Side-chain preferences of a nanobody modelled against a YlxP-like protein

A glutamate on one of the target's helices stood out at this site, since three consecutive residues of the starting nanobody formed hydrogen bonds with it. The target was a YlxP-like protein from the Terrabacteria group, possibly a single domain of it, and the site took in both helix and strand.

Target sequence: MIVAVLRVELRLAGARSLKDKRRVVQSLLDRARREFRVAAAEVDRQDSWRRATLGFACVSAAADHASQILSRVTGLIERETRVELIDYAIEIL

Starting nanobody (VHH): EVQLVESGGGVVQPGGSLRLSCVASRITLDLDIVAWYRQTPGNQRDWLATITRKGIARYADSVKGRFTVSRDNAKNTVYLQMNSLRPEDTALYYCRDEIYGYWGQGTLVTVSS

All structures were computed, as was every verdict on whether a swap strengthened, weakened or preserved binding; nothing was measured. Residues are numbered sequentially along each chain, without an antibody numbering scheme.

The glutamate was target Glu78, and its partners were Thr52, Arg53 and Lys54 in the binder's CDR2 loop. Ile56 and Arg58, further along that loop, rested on Tyr88 in a target strand. In CDR1, Asp32 formed a salt bridge with target Arg79 and Ile33 lay against target Thr74, while Ile99 of CDR3 met target Ser71 and Arg72. Each round made one swap in the nanobody and compared the result with the current lead, initially the starting design.

1. Swapping lysine 54 to arginine, in CDR2, underperformed in silico. The lysine had packed against target Glu78, with one hydrogen bond from its own backbone and another to the glutamate's backbone. The variant could not be placed reliably on the target. Because arginine is also positive, charge alone was apparently not enough at this position.

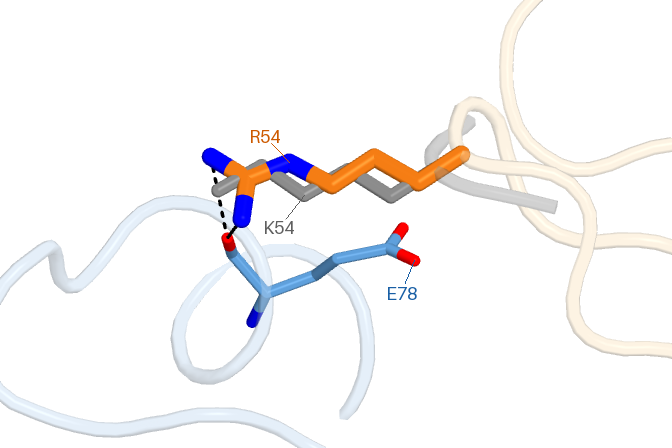
Lysine 54 to arginine beside target Glu78, with the old side chain in gray, the new one in orange and target residues in blue. The close-ups each come from a single predicted structure, whose polar contacts are dashed; some don't hold up in repeat predictions, and the text doesn't count them.

2. With threonine 52 changed to aspartate, the design came out far behind in the prediction. This CDR2 threonine had hydrogen-bonded to target Glu78 and fitted against both Glu78 and Tyr88. No dependable binding arrangement emerged for the aspartate, probably because it replaced a hydrogen-bond donor with a negative charge next to an acidic residue.

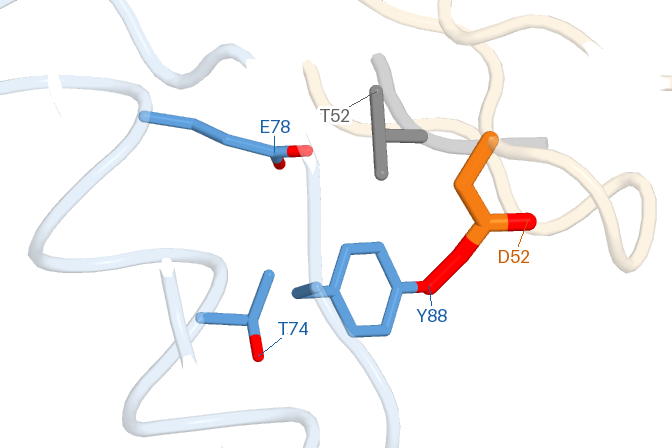
Threonine 52 to aspartate, with target Thr74, Glu78 and Tyr88.

3. The swap of isoleucine 56 to tyrosine, also in CDR2, was computed to be strongly unfavorable. Isoleucine had made a nonpolar contact with target Tyr88, whereas the variant's position on the target was uncertain. A long, flat ring may have been a poor substitute for the compact, branched side chain.

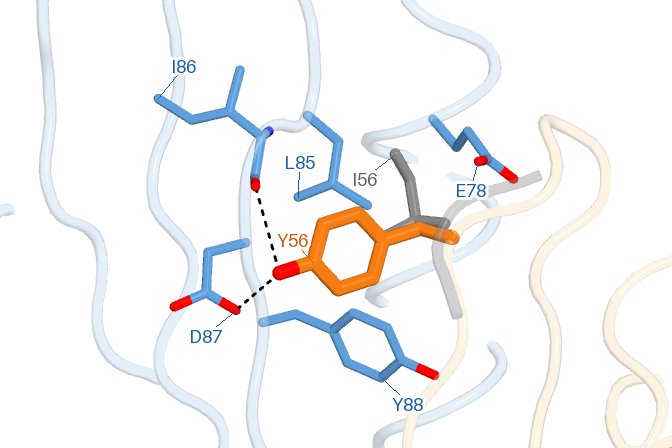
Isoleucine 56 to tyrosine, near target Glu78 and the stretch from Leu85 to Tyr88.

4. Changing threonine 52 to glutamate gave a design predicted to bind much more weakly. Where threonine had bonded to target Glu78 and touched Tyr88, the model offered no trustworthy replacement contacts. The longer acid fared as the shorter one had, consistent with repulsion from Glu78 and loss of the hydroxyl.

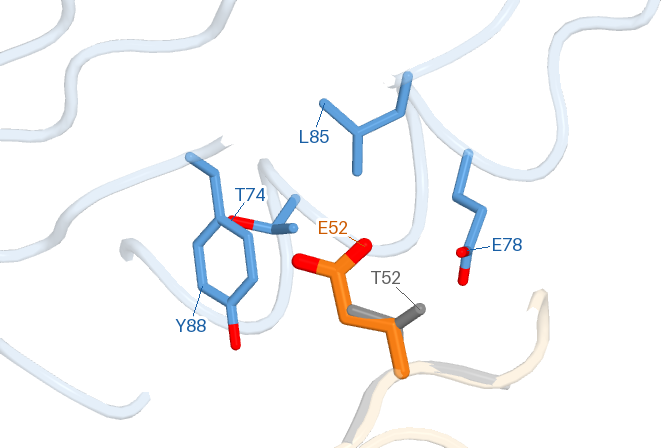
Threonine 52 to glutamate, overlaid on the lead's pose, with target Thr74, Glu78, Leu85 and Tyr88.

5. In CDR3, tyrosine 100 to asparagine outperformed the starting design in silico. The tyrosine had only grazed target Gln68 and Arg72, while the asparagine formed a hydrogen bond to Gln68 through its backbone. Shedding a large, little-used ring may have let the loop settle against the helix. Asn100 was carried forward into the current lead.

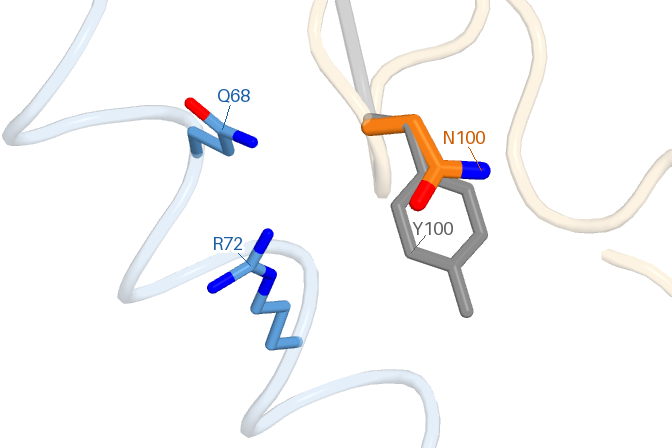
Tyrosine 100 to asparagine, with target Gln68 and Arg72.

6. Arginine 58 to proline, in CDR2, came out behind in the prediction. In the current lead, the arginine formed a salt bridge with target Asp87, bonded to the backbone of Tyr88 and packed against Tyr88 and Ala89. Proline kept the packing and extended it to Ile90, but made neither polar contact, and the nanobody shifted. Its framework gained contacts, Tyr37 with target Asp64 and Ser67, and Trp47 with target Ile90. These apparently did not offset the losses, which included the bridge from binder Asp32 to target Arg79 and two hydrogen bonds from binder Arg53 and Lys54 to target Glu78.

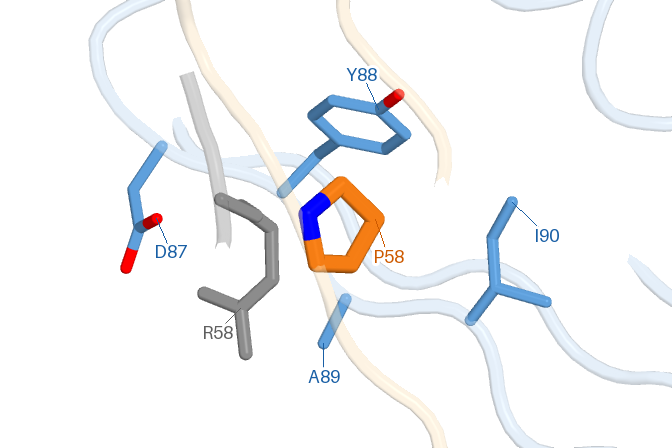
Arginine 58 to proline, along target Asp87, Tyr88, Ala89 and Ile90.

7. Lysine 54 to threonine underperformed by a wide margin in silico. The lysine's packing and two hydrogen bonds with target Glu78 gave way to a complex that could not be modelled with confidence. Threonine is short, branched and neutral, and since arginine had also fallen behind, the position may have needed lysine's slender shape as well as its charge.

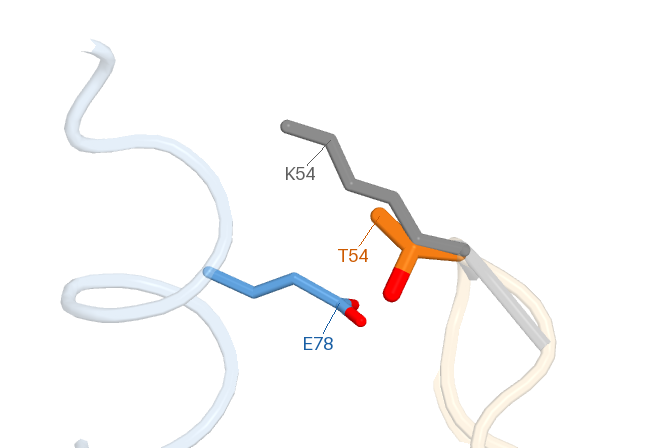
Lysine 54 to threonine, overlaid on the lead's pose, beside target Glu78.

8. Isoleucine 56 to tyrosine, now in the Asn100 background, was predicted to bind more weakly than the current lead. Isoleucine had rested on target Leu85 and Tyr88, but tyrosine packed on Ile86 instead. This suggested that the ring could not occupy the spot that isoleucine filled, in keeping with round 3.

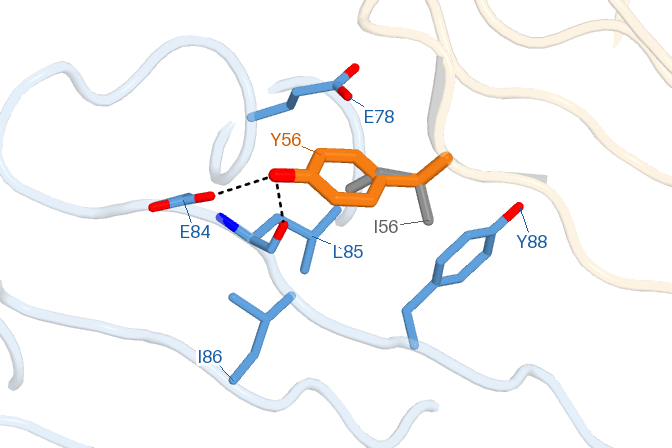
Isoleucine 56 to tyrosine, with target Glu78, Glu84, Leu85, Ile86 and Tyr88.

9. Replacing glycine 55 with leucine in CDR2 left the prediction essentially unchanged. Glycine had scarcely brushed target Glu78, and leucine found no lasting contact with the target, so the added bulk presumably lay outside the interface. The current lead kept its glycine.

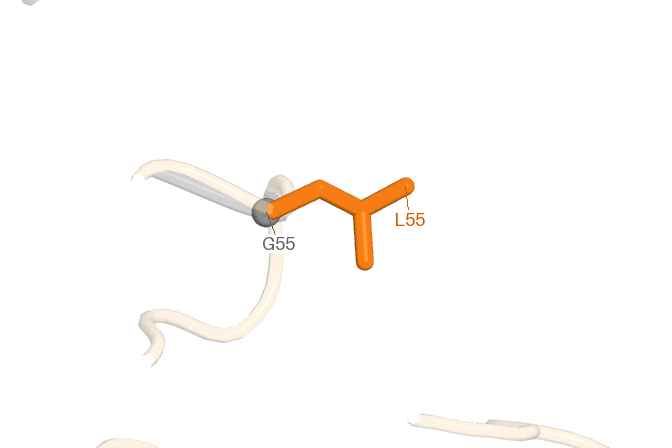
Glycine 55 to leucine, with no target residue near enough to be drawn.

10. Glycine 101 to proline, in CDR3, was computed to be highly unfavorable. Proline packed against target Gln68, which glycine had hardly reached. Salt bridges appeared from binder Asp30 to target Arg79 and from binder Arg96 to target Asp64, and binder Asp32 no longer sat near the like charge of target Glu78. However, binder Asn100 lost its backbone bond to Gln68. Restricting a flexible point in the loop may have cost more than the new contacts returned.

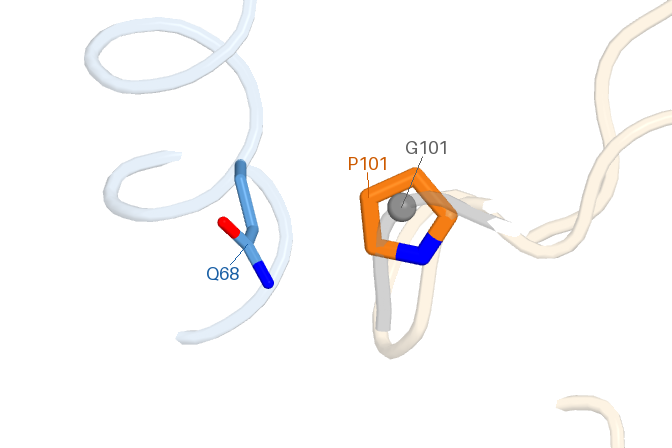
Glycine 101 to proline, beside target Gln68.

11. When arginine 58 was changed to tyrosine, the design fell far behind in the prediction. The arginine had engaged target Asp87, Tyr88 and Ala89, but no convincing placement was found for the variant. A rigid aromatic ring was perhaps too bulky to lie so close to the strand.

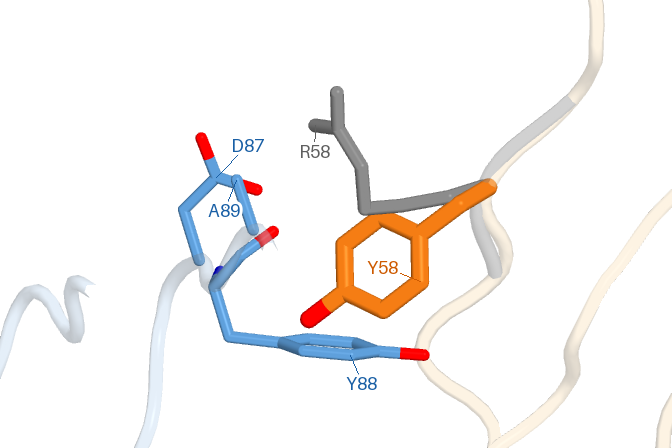
Arginine 58 to tyrosine, overlaid on the lead's pose, with target Asp87, Tyr88 and Ala89.

12. Arginine 58 to serine was predicted to bind much more tightly. Serine gave up the salt bridge with target Asp87, stayed against Tyr88 and hydrogen-bonded to the backbone of Ile90 instead of that of Tyr88. In the framework, Tyr37 packed on target Asp64 and bonded to Ser67, which binder Trp47 also reached. Three other contacts disappeared: the bridge from binder Asp32 to target Arg79, the bond from binder Lys54 to the backbone of target Glu78, and a backbone bond from binder Ile99 to target Gln68. A small residue probably let the framework approach the target. Proline had drawn it in too, but serine could also bond to the strand, and it spared the bond from binder Arg53 to Glu78. Ser58 joined Asn100 in the current lead.

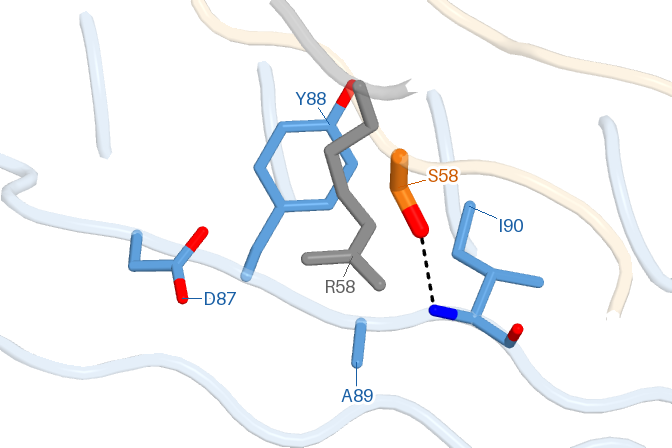
Arginine 58 to serine, along target Asp87, Tyr88, Ala89 and Ile90.

13. Threonine 52 to glutamate, made in this new lead, underperformed severely in silico. Threonine still bonded to target Glu78 and packed against Glu78 and Tyr88, and the variant again lacked a reliable pose. The added framework contacts evidently could not compensate for an acid here.

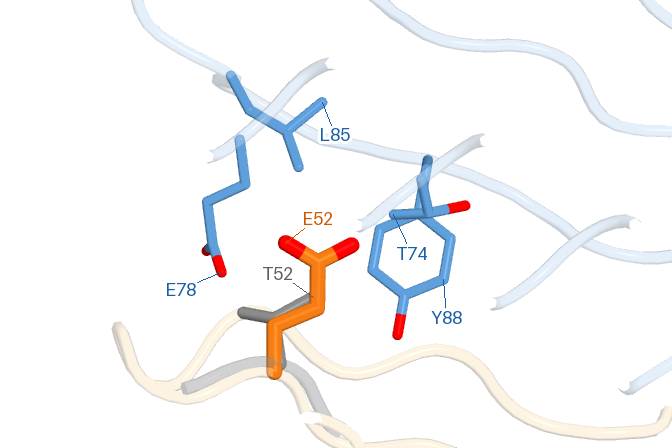
Threonine 52 to glutamate, overlaid on the Ser58 lead's pose, with target Thr74, Glu78, Leu85 and Tyr88.

14. The swap of isoleucine 56 to threonine was computed to be unfavorable. Both residues packed on target Tyr88 and bonded to it through their backbones, but only isoleucine also reached Leu85. As with tyrosine, losing that nonpolar contact was a plausible cause, and the current lead kept Ile56.

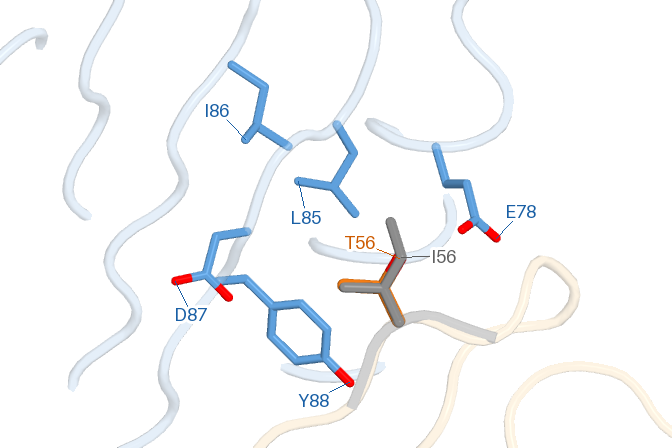
Isoleucine 56 to threonine, near target Glu78 and the stretch from Leu85 to Tyr88.

15. Serine 58 to lysine came out far behind in the prediction. Lysine behaved much like the original arginine, bridging to target Asp87, packing on Tyr88 and bonding to its backbone. Serine's bond to target Ile90 was lost, as were the hydrogen bonds from binder Tyr37 to target Ser67 and from binder Thr50 to target Tyr88, and the packing of binder Trp47 on Ile90. The salt bridge seemed to be worth less than the close fit a short side chain allowed.

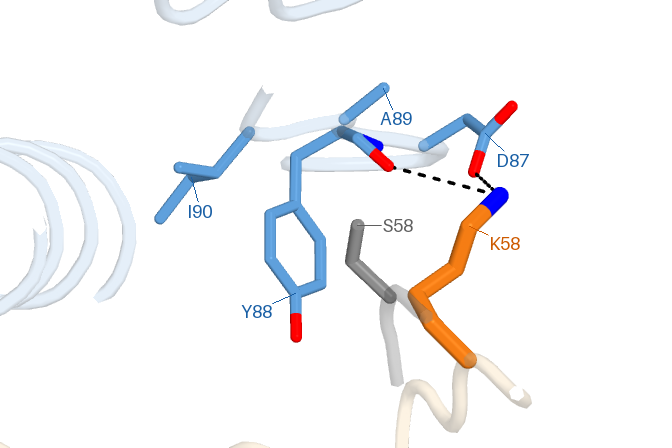
Serine 58 to lysine, along target Asp87, Tyr88, Ala89 and Ile90.

16. With glycine 101 swapped to tyrosine, the design was predicted to bind more weakly. Glycine had only skimmed target Gln68 and Arg72, whereas tyrosine packed on Gln68. Binder Arg96 gained a salt bridge with target Asp64, binder Ile99 packed on target Arg72, and binder Asp32 moved clear of target Glu78, although binder Trp103 lost its contact with Asp64. These contacts did not clearly explain the result. Taken with round 10, it hinted that the loop benefited from glycine's small size or flexibility.

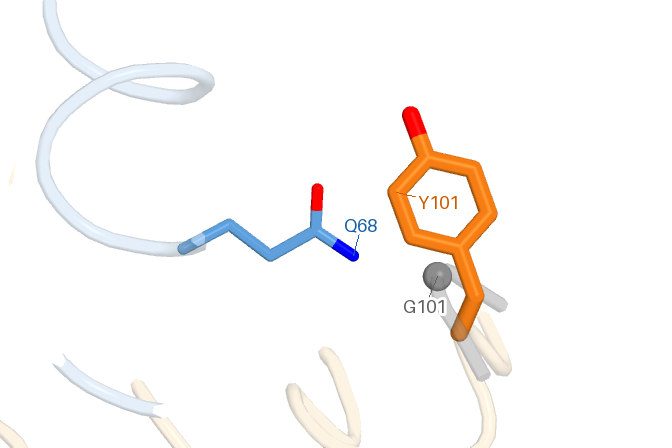
Glycine 101 to tyrosine, beside target Gln68.

17. In CDR1, isoleucine 33 to methionine outperformed the current lead in silico. Isoleucine by then packed only on target Ser71, while methionine covered Ser71, Thr74 and Gly75. The salt bridge from binder Asp32 to target Arg79 returned, and binder Ser58 gained a backbone bond to target Tyr88. The longer, flexible side chain probably suited the shallow surface that these small residues left on the helix. Met33 was kept.

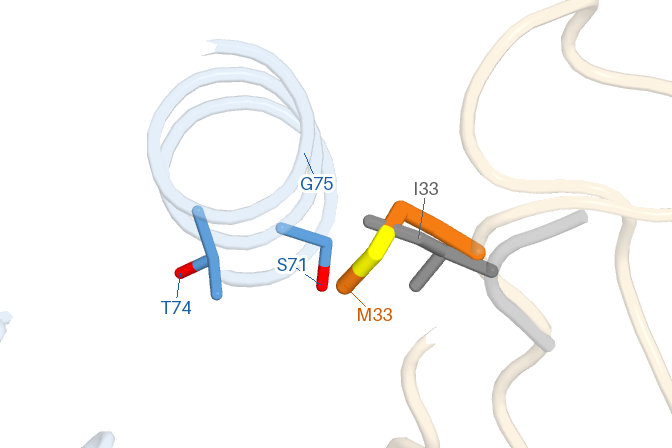
Isoleucine 33 to methionine, with target Ser71, Thr74 and Gly75.

The best design overall combined Met33, Ser58 and Asn100. It came out far ahead of the starting nanobody in the prediction, and its interface was modelled with confidence.

Final nanobody: EVQLVESGGGVVQPGGSLRLSCVASRITLDLDMVAWYRQTPGNQRDWLATITRKGIASYADSVKGRFTVSRDNAKNTVYLQMNSLRPEDTALYYCRDEINGYWGQGTLVTVSS

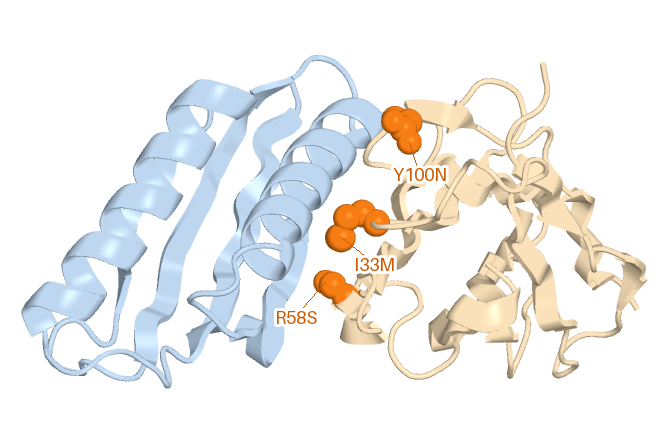
The whole final complex, with the target in pale blue, the binder in pale orange and the side chains that differ from the start as orange spheres.

The predictions favored a binder that held target Glu78 and Tyr88 with CDR2 while lying close along the helix. At Glu78 they favored a small hydrogen-bond donor at binder position 52, as threonine provided, together with the backbone bonds of Arg53 and Lys54; lysine was preferred to both arginine and threonine. On the strand they favored isoleucine at binder position 56, spanning target Leu85 and Tyr88, and a small polar residue at 58 that could bond to the backbone of target Ile90. That arrangement brought framework Tyr37 onto target Asp64 and Ser67, and Trp47 onto Ser67 and Ile90.

Along the helix, the predictions favored a flexible nonpolar side chain at binder position 33, over target Ser71, Thr74 and Gly75. Binder Arg96, Glu98 and Ile99 carried the CDR3 contacts with target Asp64, Gln68, Ser71 and Arg72, although they were never varied. Beside them, asparagine was preferred at 100, despite making no notable contact in the final model, and glycine at 101, while position 55 tolerated leucine without benefit. The choices computed to be unfavorable were acids at 52, tyrosine or threonine at 56, proline or tyrosine at 58 and 101, and long basic side chains at 58, even though these could form a salt bridge with target Asp87.